# Tuning a nanobody against a Micromonospora acyl carrier protein

The starting design was a 116-residue nanobody that sat against a largely helical face of an acyl carrier protein from Micromonospora.

Target sequence: MSATTWPAPFEAILRRYLAAVSTDEDVPAEPLVDLGLDSLRATALLTELEKEFGVDFGDEVLDPALFSSAGHMWTVVQGLMGDSSSRAPQ

Starting nanobody: QLQLVESGGGLVQAGGSLRLSCTASGSIIIAGWFRQGPGKEREFVAVIYGSGGRKYYVDSVKGRFTISRDNAKNTLYLQMNSLKSEDTAVYYCAALGFDGGPKTYWGKGTRVTVSS

Here is the predicted structure of the unmutated complex.
């Protein structure tokens, strides 16, 4: 597996909302609020991800762990893609 | 610390309606309802989030329950119609706050009893 576990579209969307991450560094494995995310930006981020990946976060939006890292957020998105398709991601 | 206070619970006949309210001490941009029936684990009911009021419901309440929000009053609502005995539960308001990091805040609950 690559050093990142998420596809380029996910990273492009995520970086729009993480003002504290330099363009020439990898996204740190830190809580997204420590990377510049606030509640309003969080809802915009979630909406963009829903559109891009065809998922519905549902009750996941109420779980603080969703925002604990970029990797965890991707894991949730990936799991939701499996729930909404005939083939579950592995 | 975000404080949440539910109200509107009570005893109602099957087929009836109730409206639950949850008044928050601050912004409730990401907020929802959970419930815990007798001898059951707490389960998700409905959530509302985003400026456009994106709504999501557990399948068992779709078409019967409506979540809504009045941002000016920091108040979340759950309109419950066509109530069934299996809707009997303590209903909890929940909201995600970001002050000092993301954290889920919970109310103390309001009891709904649906009698046949």
């Amino acid at each position: 597996m690559s050093a990142t576990t998420w596809p380029a579209p996910f990273e492009a969307i995520l970086r729009r909302y993480l003002a504290a991450v330099s363009t020439d560094e990898d996204v740190p494995a830190e809580p997204l609020v420590d990377l510049g995310l606030d509640s309003l930006r969080a809802t915009a981020l979630l909406t963009e991800l829903e559109k891009e990946f065809g998922v519905d976060f549902g009750d996941e939006v109420l779980d603080p762990a969703l925002f604990s890292s970029a990797g965890h957020m991707w894991t949730v998105v990936q799991g939701l893609m499996g729930d909404s398709s005939s083939r579950a991601p592995q | 610390q975000l404080q949440l206070v539910e109200s509107g619970g009570g005893l109602v006949q099957a087929g009836g309606s109730l409206r639950l309210s949850c008044t928050a001490s601050g912004s409730i941009i990401i907020a929802g309802w959970f419930r815990q029936g007798p001898g059951k684990e707490r389960e998700f009911v409905a959530v509302i989030y985003g400026s456009g009021g994106r709504k999501y419901y557990v399948d068992s309440v779709k078409g019967r329950f409506t979540i809504s929000r009045d941002n000016a009053k920091n108040t979340l609502y759950l309109q419950m119609n066509s109530l069934k005995s299996e809707d009997t539960a303590v209903y909890y308001c929940a909201a995600l706050g970001f002050d000092g990091g993301p954290k889920t805040y919970w109310g103390k609950g309001t009891r709904v009893t649906v009698s046949s």

Numbering runs sequentially along each chain, without an antibody scheme. Binder L96, F98 and P102 gathered around target F67, while binder I30, F34 and V47 covered target L62. At the polar edge, binder Y49 hydrogen-bonded to target E50, and binder R54 formed salt bridges with target E50 and D56.

Every structure and binding effect here came from computation, with nothing measured in an experiment. All swaps were in the nanobody, and each mutant was compared with the working design, the best up to that point.

## 1. L96→M and F98→Y

L96 touched target P64 and F67, and F98 lay against target V33, D38, S39, A42 and F67. Modeled together, the swaps appeared to impair binding.

M96 reached target L62, D63 and P64, while Y98 kept only V33 and S39. Both had left target F67, a plausible cost that could not be assigned to either swap alone.

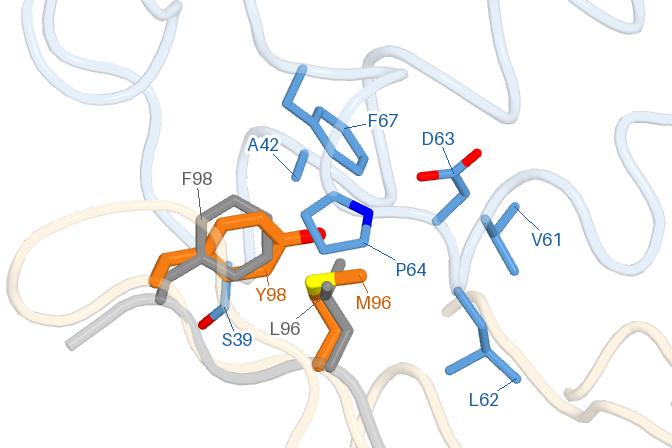
F98→Y and L96→M near target S39, L62, P64 and F67, with old side chains gray, new ones orange and target residues blue. Throughout, dashed lines are the polar contacts of just the one model drawn; only those that persist from model to model count as bonds in the text.

## 2. F98→H

This swap replaced only the ring lying against target A42 and F67. Predicted affinity fell sharply.

No reliable pose emerged. Histidine is smaller and more polar than phenylalanine, and probably suited that partly hydrophobic patch poorly.

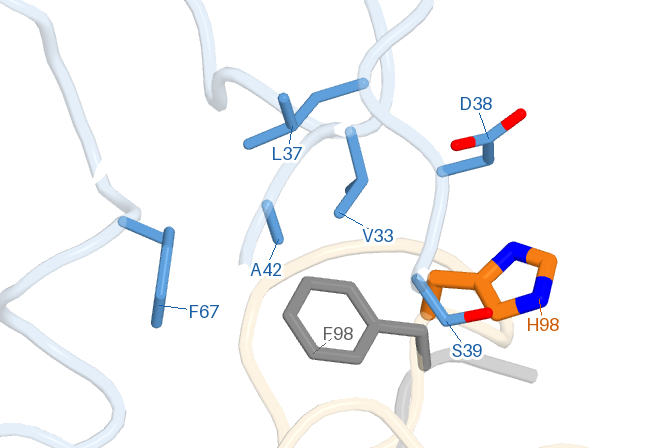
F98→H beside target V33, D38, S39, A42 and F67.

## 3. Y49→R and K103→Y

Y49 hydrogen-bonded to target E50 and touched V61, whereas K103 only grazed target P64. With both swaps, the modeled hold on the target tightened, and this became the working design.

R49 formed a salt bridge with target E50, hydrogen-bonded to T47 and leaned on L46. Y103 remained peripheral, so the new charge pair was the likelier contributor, though this mutant did not isolate it.

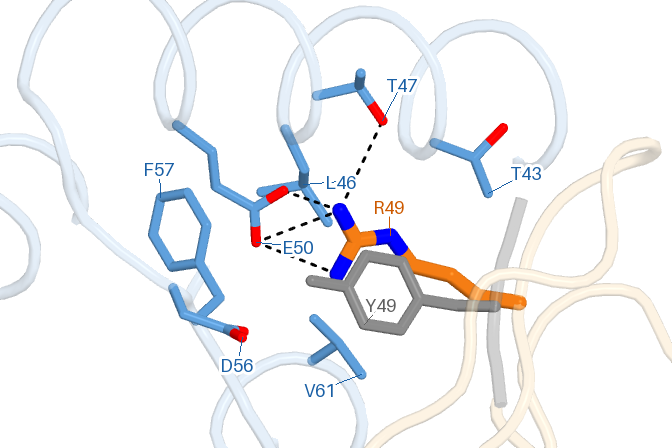
Y49→R among target L46, T47, E50 and V61.

## 4. F98→Y

F98 now contacted target L37, D38, S39, A42 and F67. Predicted binding by the tyrosine mutant trailed far behind that of the working design.

The complex could not be placed with confidence. Tyrosine adds just a hydroxyl, suggesting that the site had little tolerance for extra length or polarity.

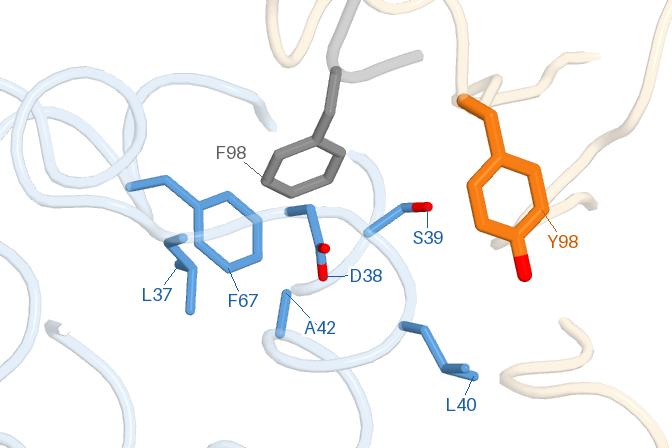
F98→Y laid onto the earlier design's pose, near target L37, S39, A42 and F67.

## 5. Y56→N and F98→W

Binder Y56 rested on target D56 and G58, and F98 occupied the patch around target A42 and F67. The calculation classed this mutant as affinity-reducing.

N56 hydrogen-bonded to target D56 and kept G58. W98 retained most of the old ring's neighbors, but binder I29 lost target S39. The larger ring may have shifted the fit, although the contacts did not clearly explain the decline.

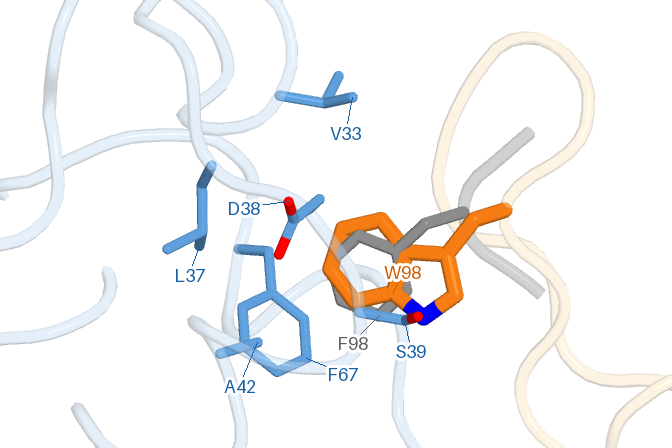
F98→W beside target V33, D38, S39, A42 and F67.

## 6. L96→M and G101→L

L96 lay against target P64 and F67, while G101 just brushed target V33. Computed binding under these swaps was severely impaired.

There was no dependable pose to inspect. Methionine may have fitted less well than branched leucine, or replacing glycine may have strained the binder's loop.

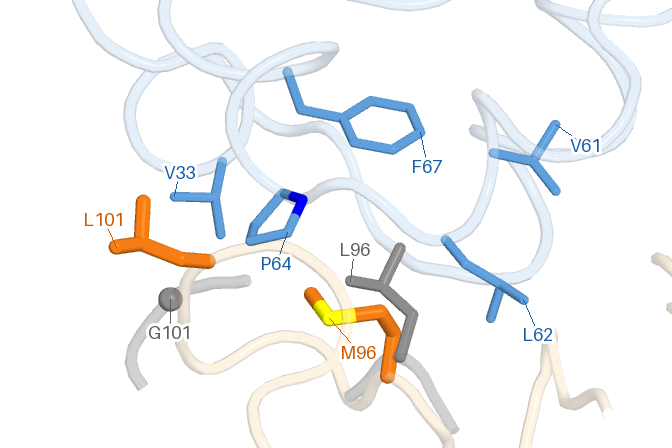
L96→M and G101→L laid onto the earlier design's pose, near target V33, P64 and F67.

## 7. I29→G and R49→Y

I29 touched target S39, and R49 engaged target L46, T47 and E50. In the model, this pair appeared to weaken binding greatly.

Y49 hydrogen-bonded to target E50 but could not supply the salt bridge. G29 made no consistent contact, and binder I30 lost target T43. Lost packing and a more flexible loop may have compounded the missing charge.

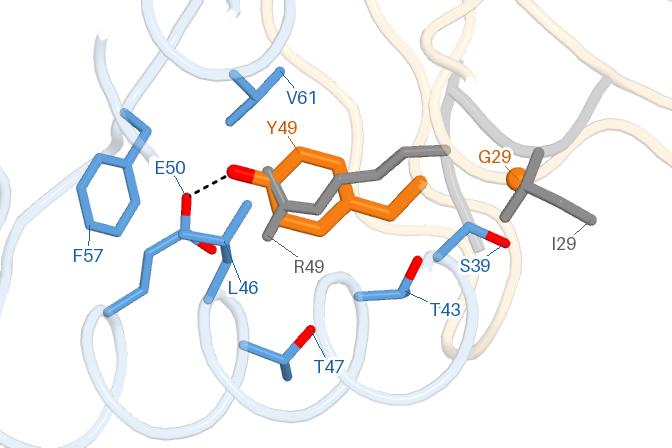
R49→Y and I29→G with target S39, T43, T47 and E50.

## 8. R49→Y and Y103→S

R49 bonded to target T47 and E50, while Y103 scarcely reached target P64. Expected affinity after these swaps was reduced.

S103 stayed marginal. Y49 touched target L46 and V61 and hydrogen-bonded to E50, and binder I29 lost target S39. Giving up arginine's salt bridge and its bond to target T47 seemed the likeliest cause.

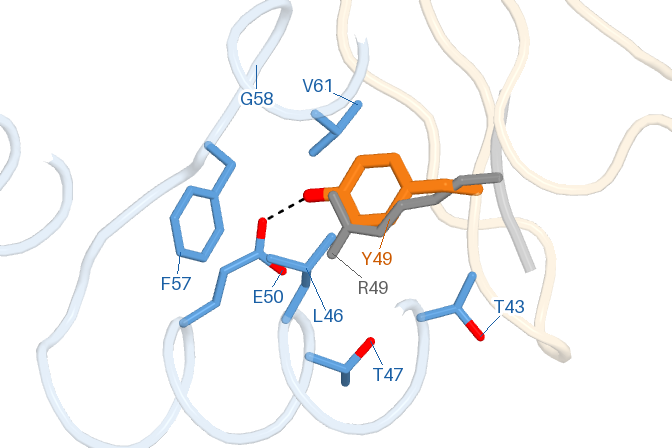
R49→Y near target L46, T47, E50 and V61.

## 9. I30→V and F98→Y

I30 sat against target T43 and V61, and F98 against the patch including target A42 and F67. The predicted grip loosened drastically.

No trustworthy pose resulted. F98→Y alone had already done comparable damage to this working design, so the effect of shortening I30 remained unknown.

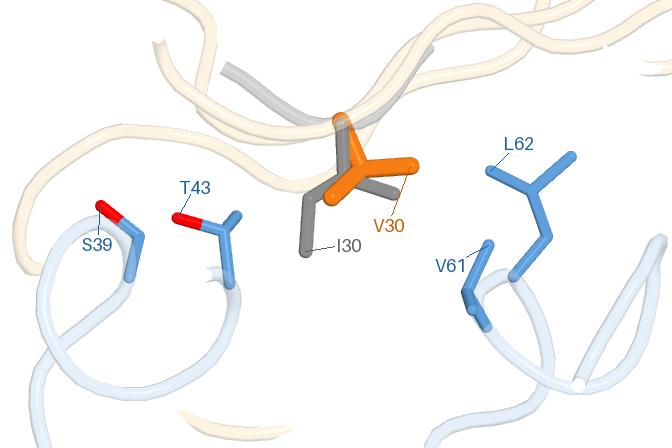
I30→V laid onto the earlier design's pose, near target T43, V61 and L62.

## 10. T104→Y

T104 hydrogen-bonded to the backbone of target L62. Modeled binding by this mutant fell far short of the working design's.

Its placement was uncertain. Tyrosine also carries a hydroxyl, but at the end of a bulky ring, where it probably could not reproduce threonine's close approach to the backbone.

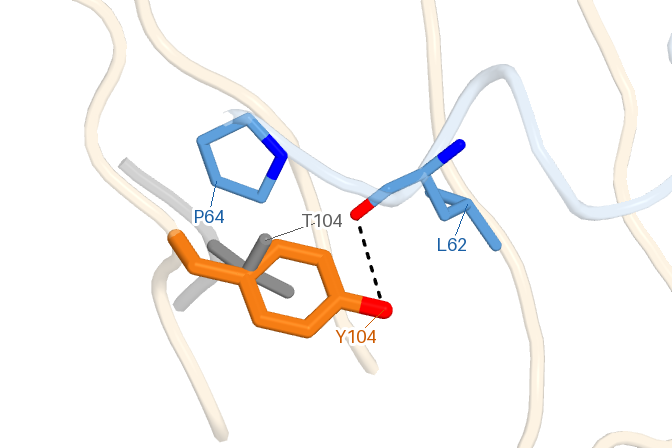
T104→Y beside target L62 and P64.

## 11. R49→H

R49, which touched target L46 and bonded to T47 and E50, was changed on its own. The prediction put this mutant in the affinity-reducing class.

H49 hydrogen-bonded to target E50 and touched V61, without the salt bridge or T47 bond. Binder I29 moved from target S39 to T43, and binder V47 lost target V61. This single swap supported a preference for arginine's reach and charge.

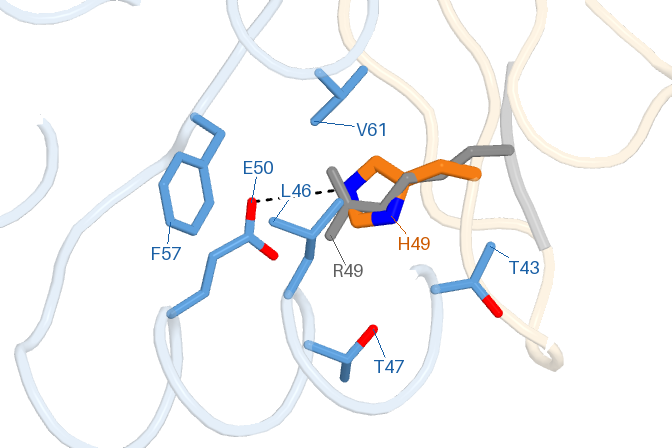
R49→H among target L46, T47, E50 and V61.

## 12. S51→P

S51 had no lasting contact with the target. Predicted binding improved with proline, and the swap joined the working design.

P51 nestled against target L40. Its ring probably helped by adding hydrophobic contact, and may also have stiffened the binder's loop in a useful shape.

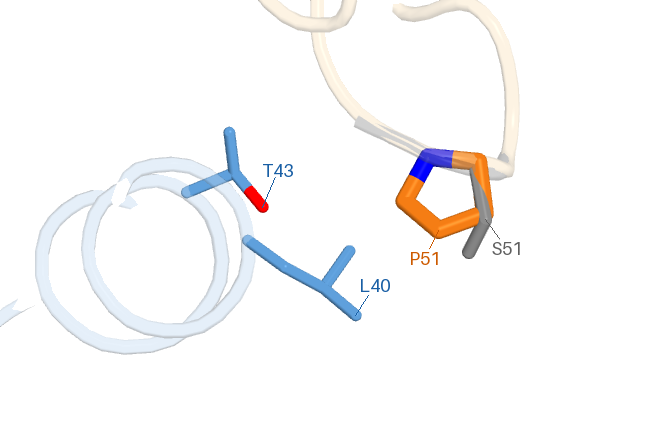
S51→P beside target L40 and T43.

## 13. I30→M and F98→H

I30 now touched target T43, V61 and L62, and F98 met target V33, D38, S39, A42 and F67. When modeled, the swaps appeared to damage binding heavily.

No convincing pose was found. That echoed the earlier F98→H result, leaving methionine's contribution unresolved.

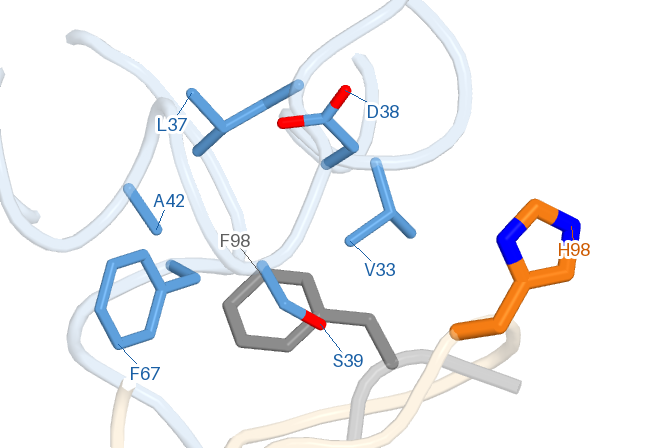
F98→H near target V33, S39, A42 and F67.

## 14. I29→M and F98→S

I29 contacted target S39 and L40, next to the target patch covered by F98. Computed affinity dropped steeply.

The model offered no reliable arrangement. Serine removed the aromatic surface facing target A42 and F67, a likely cause, though I29→M could have contributed.

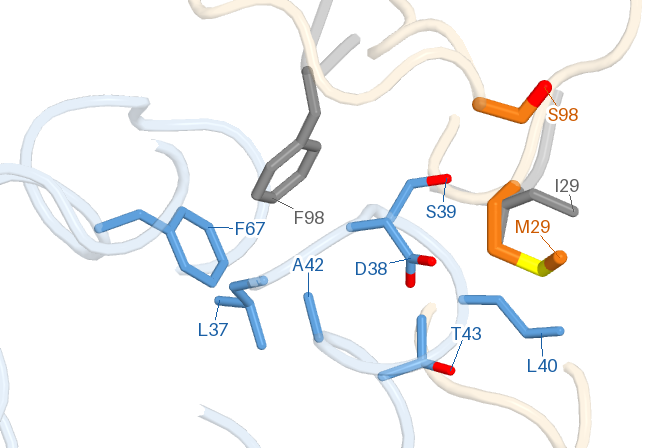
F98→S and I29→M laid onto the earlier design's pose, near target S39, L40, A42 and F67.

## 15. R49→S and A94→Y

R49 bonded to target T47 and E50 and touched V61, while A94 only skimmed target L62. The modeled hold became much looser.

S49 had no stable contact. Y94 lay against target L62 and hydrogen-bonded to its backbone, while binder T104 lost its own bond there. Binder F44 and L96 gained contact with target L62 as binder I30 lost it. The added packing apparently could not offset the lost polar interactions.

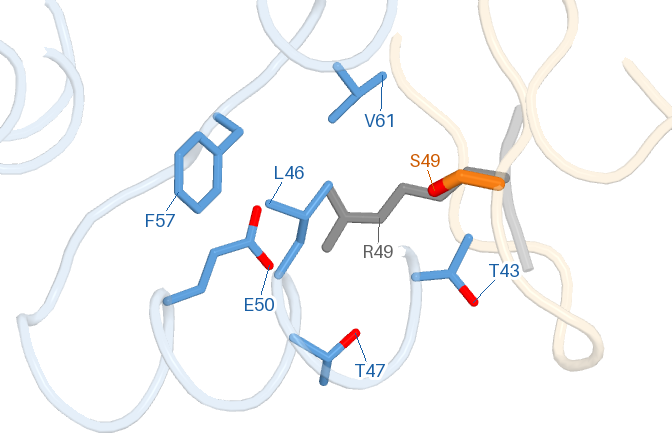
R49→S near target T47, E50 and V61.

## 16. I29→H and P102→V

I29 touched target S39 and L40, and P102 touched target V33, P64 and F67. Predicted binding surpassed that of the working design, and both swaps were kept.

H29 and V102 retained the same partners. Binder F44 and L96 gained target L62, while binder F98 lost target V33. A subtle resettling may have helped, but the contacts singled out neither swap.

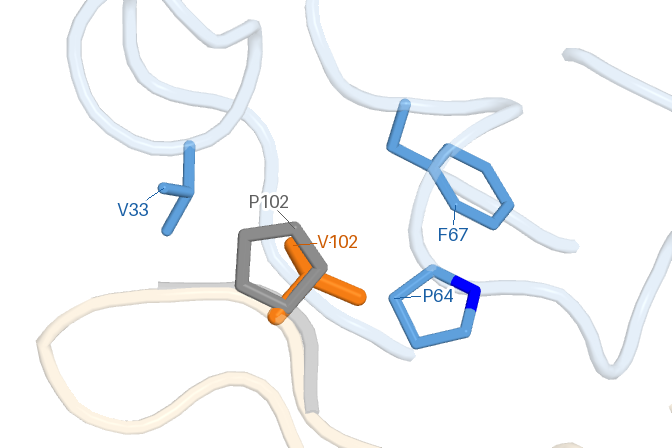
P102→V beside target V33, P64 and F67.

## What this target wanted from a binder

The best design came from mutant 16 and carried I29→H, Y49→R, S51→P, P102→V and K103→Y. Its predicted binding was far better than the starting design's, with a confidently modeled interface.

Final nanobody: QLQLVESGGGLVQAGGSLRLSCTASGSIHIAGWFRQGPGKEREFVAVIRGPGGRKYYVDSVKGRFTISRDNAKNTLYLQMNSLKSEDTAVYYCAALGFDGGVYTYWGKGTRVTVSS

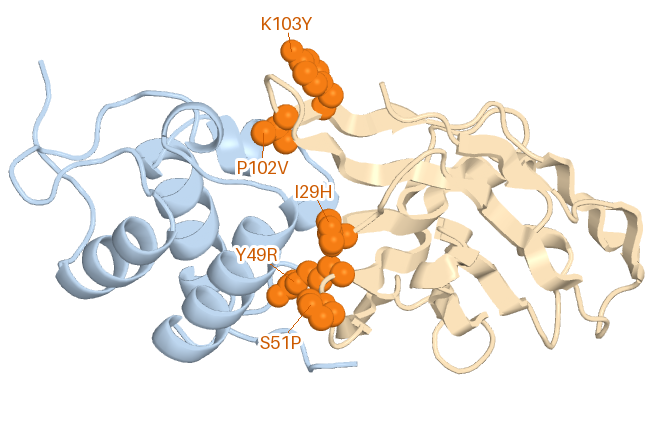
The final complex, with the target pale blue, the binder pale orange and side chains that differ from the start as orange spheres.

The predictions favored a hydrophobic center, with binder L96, F98 and V102 around target F67, and binder I30, F34, F44 and V47 over target V61 and L62. Around it, they favored a long, positive arginine at binder position 49 facing target E50 and T47, a compact threonine at 104 bonding to the target backbone, and proline at 51 against target L40. Histidine at 29 and valine at 102 were supported only as a pair.

They argued against removing the charge at 49 or putting a bulky ring at 104. Methionine at 96 and glycine at 29 looked unfavorable too, though neither was tested alone. Most consistently, they favored keeping phenylalanine at 98, since every mutant with a larger, smaller or more polar residue there fared worse.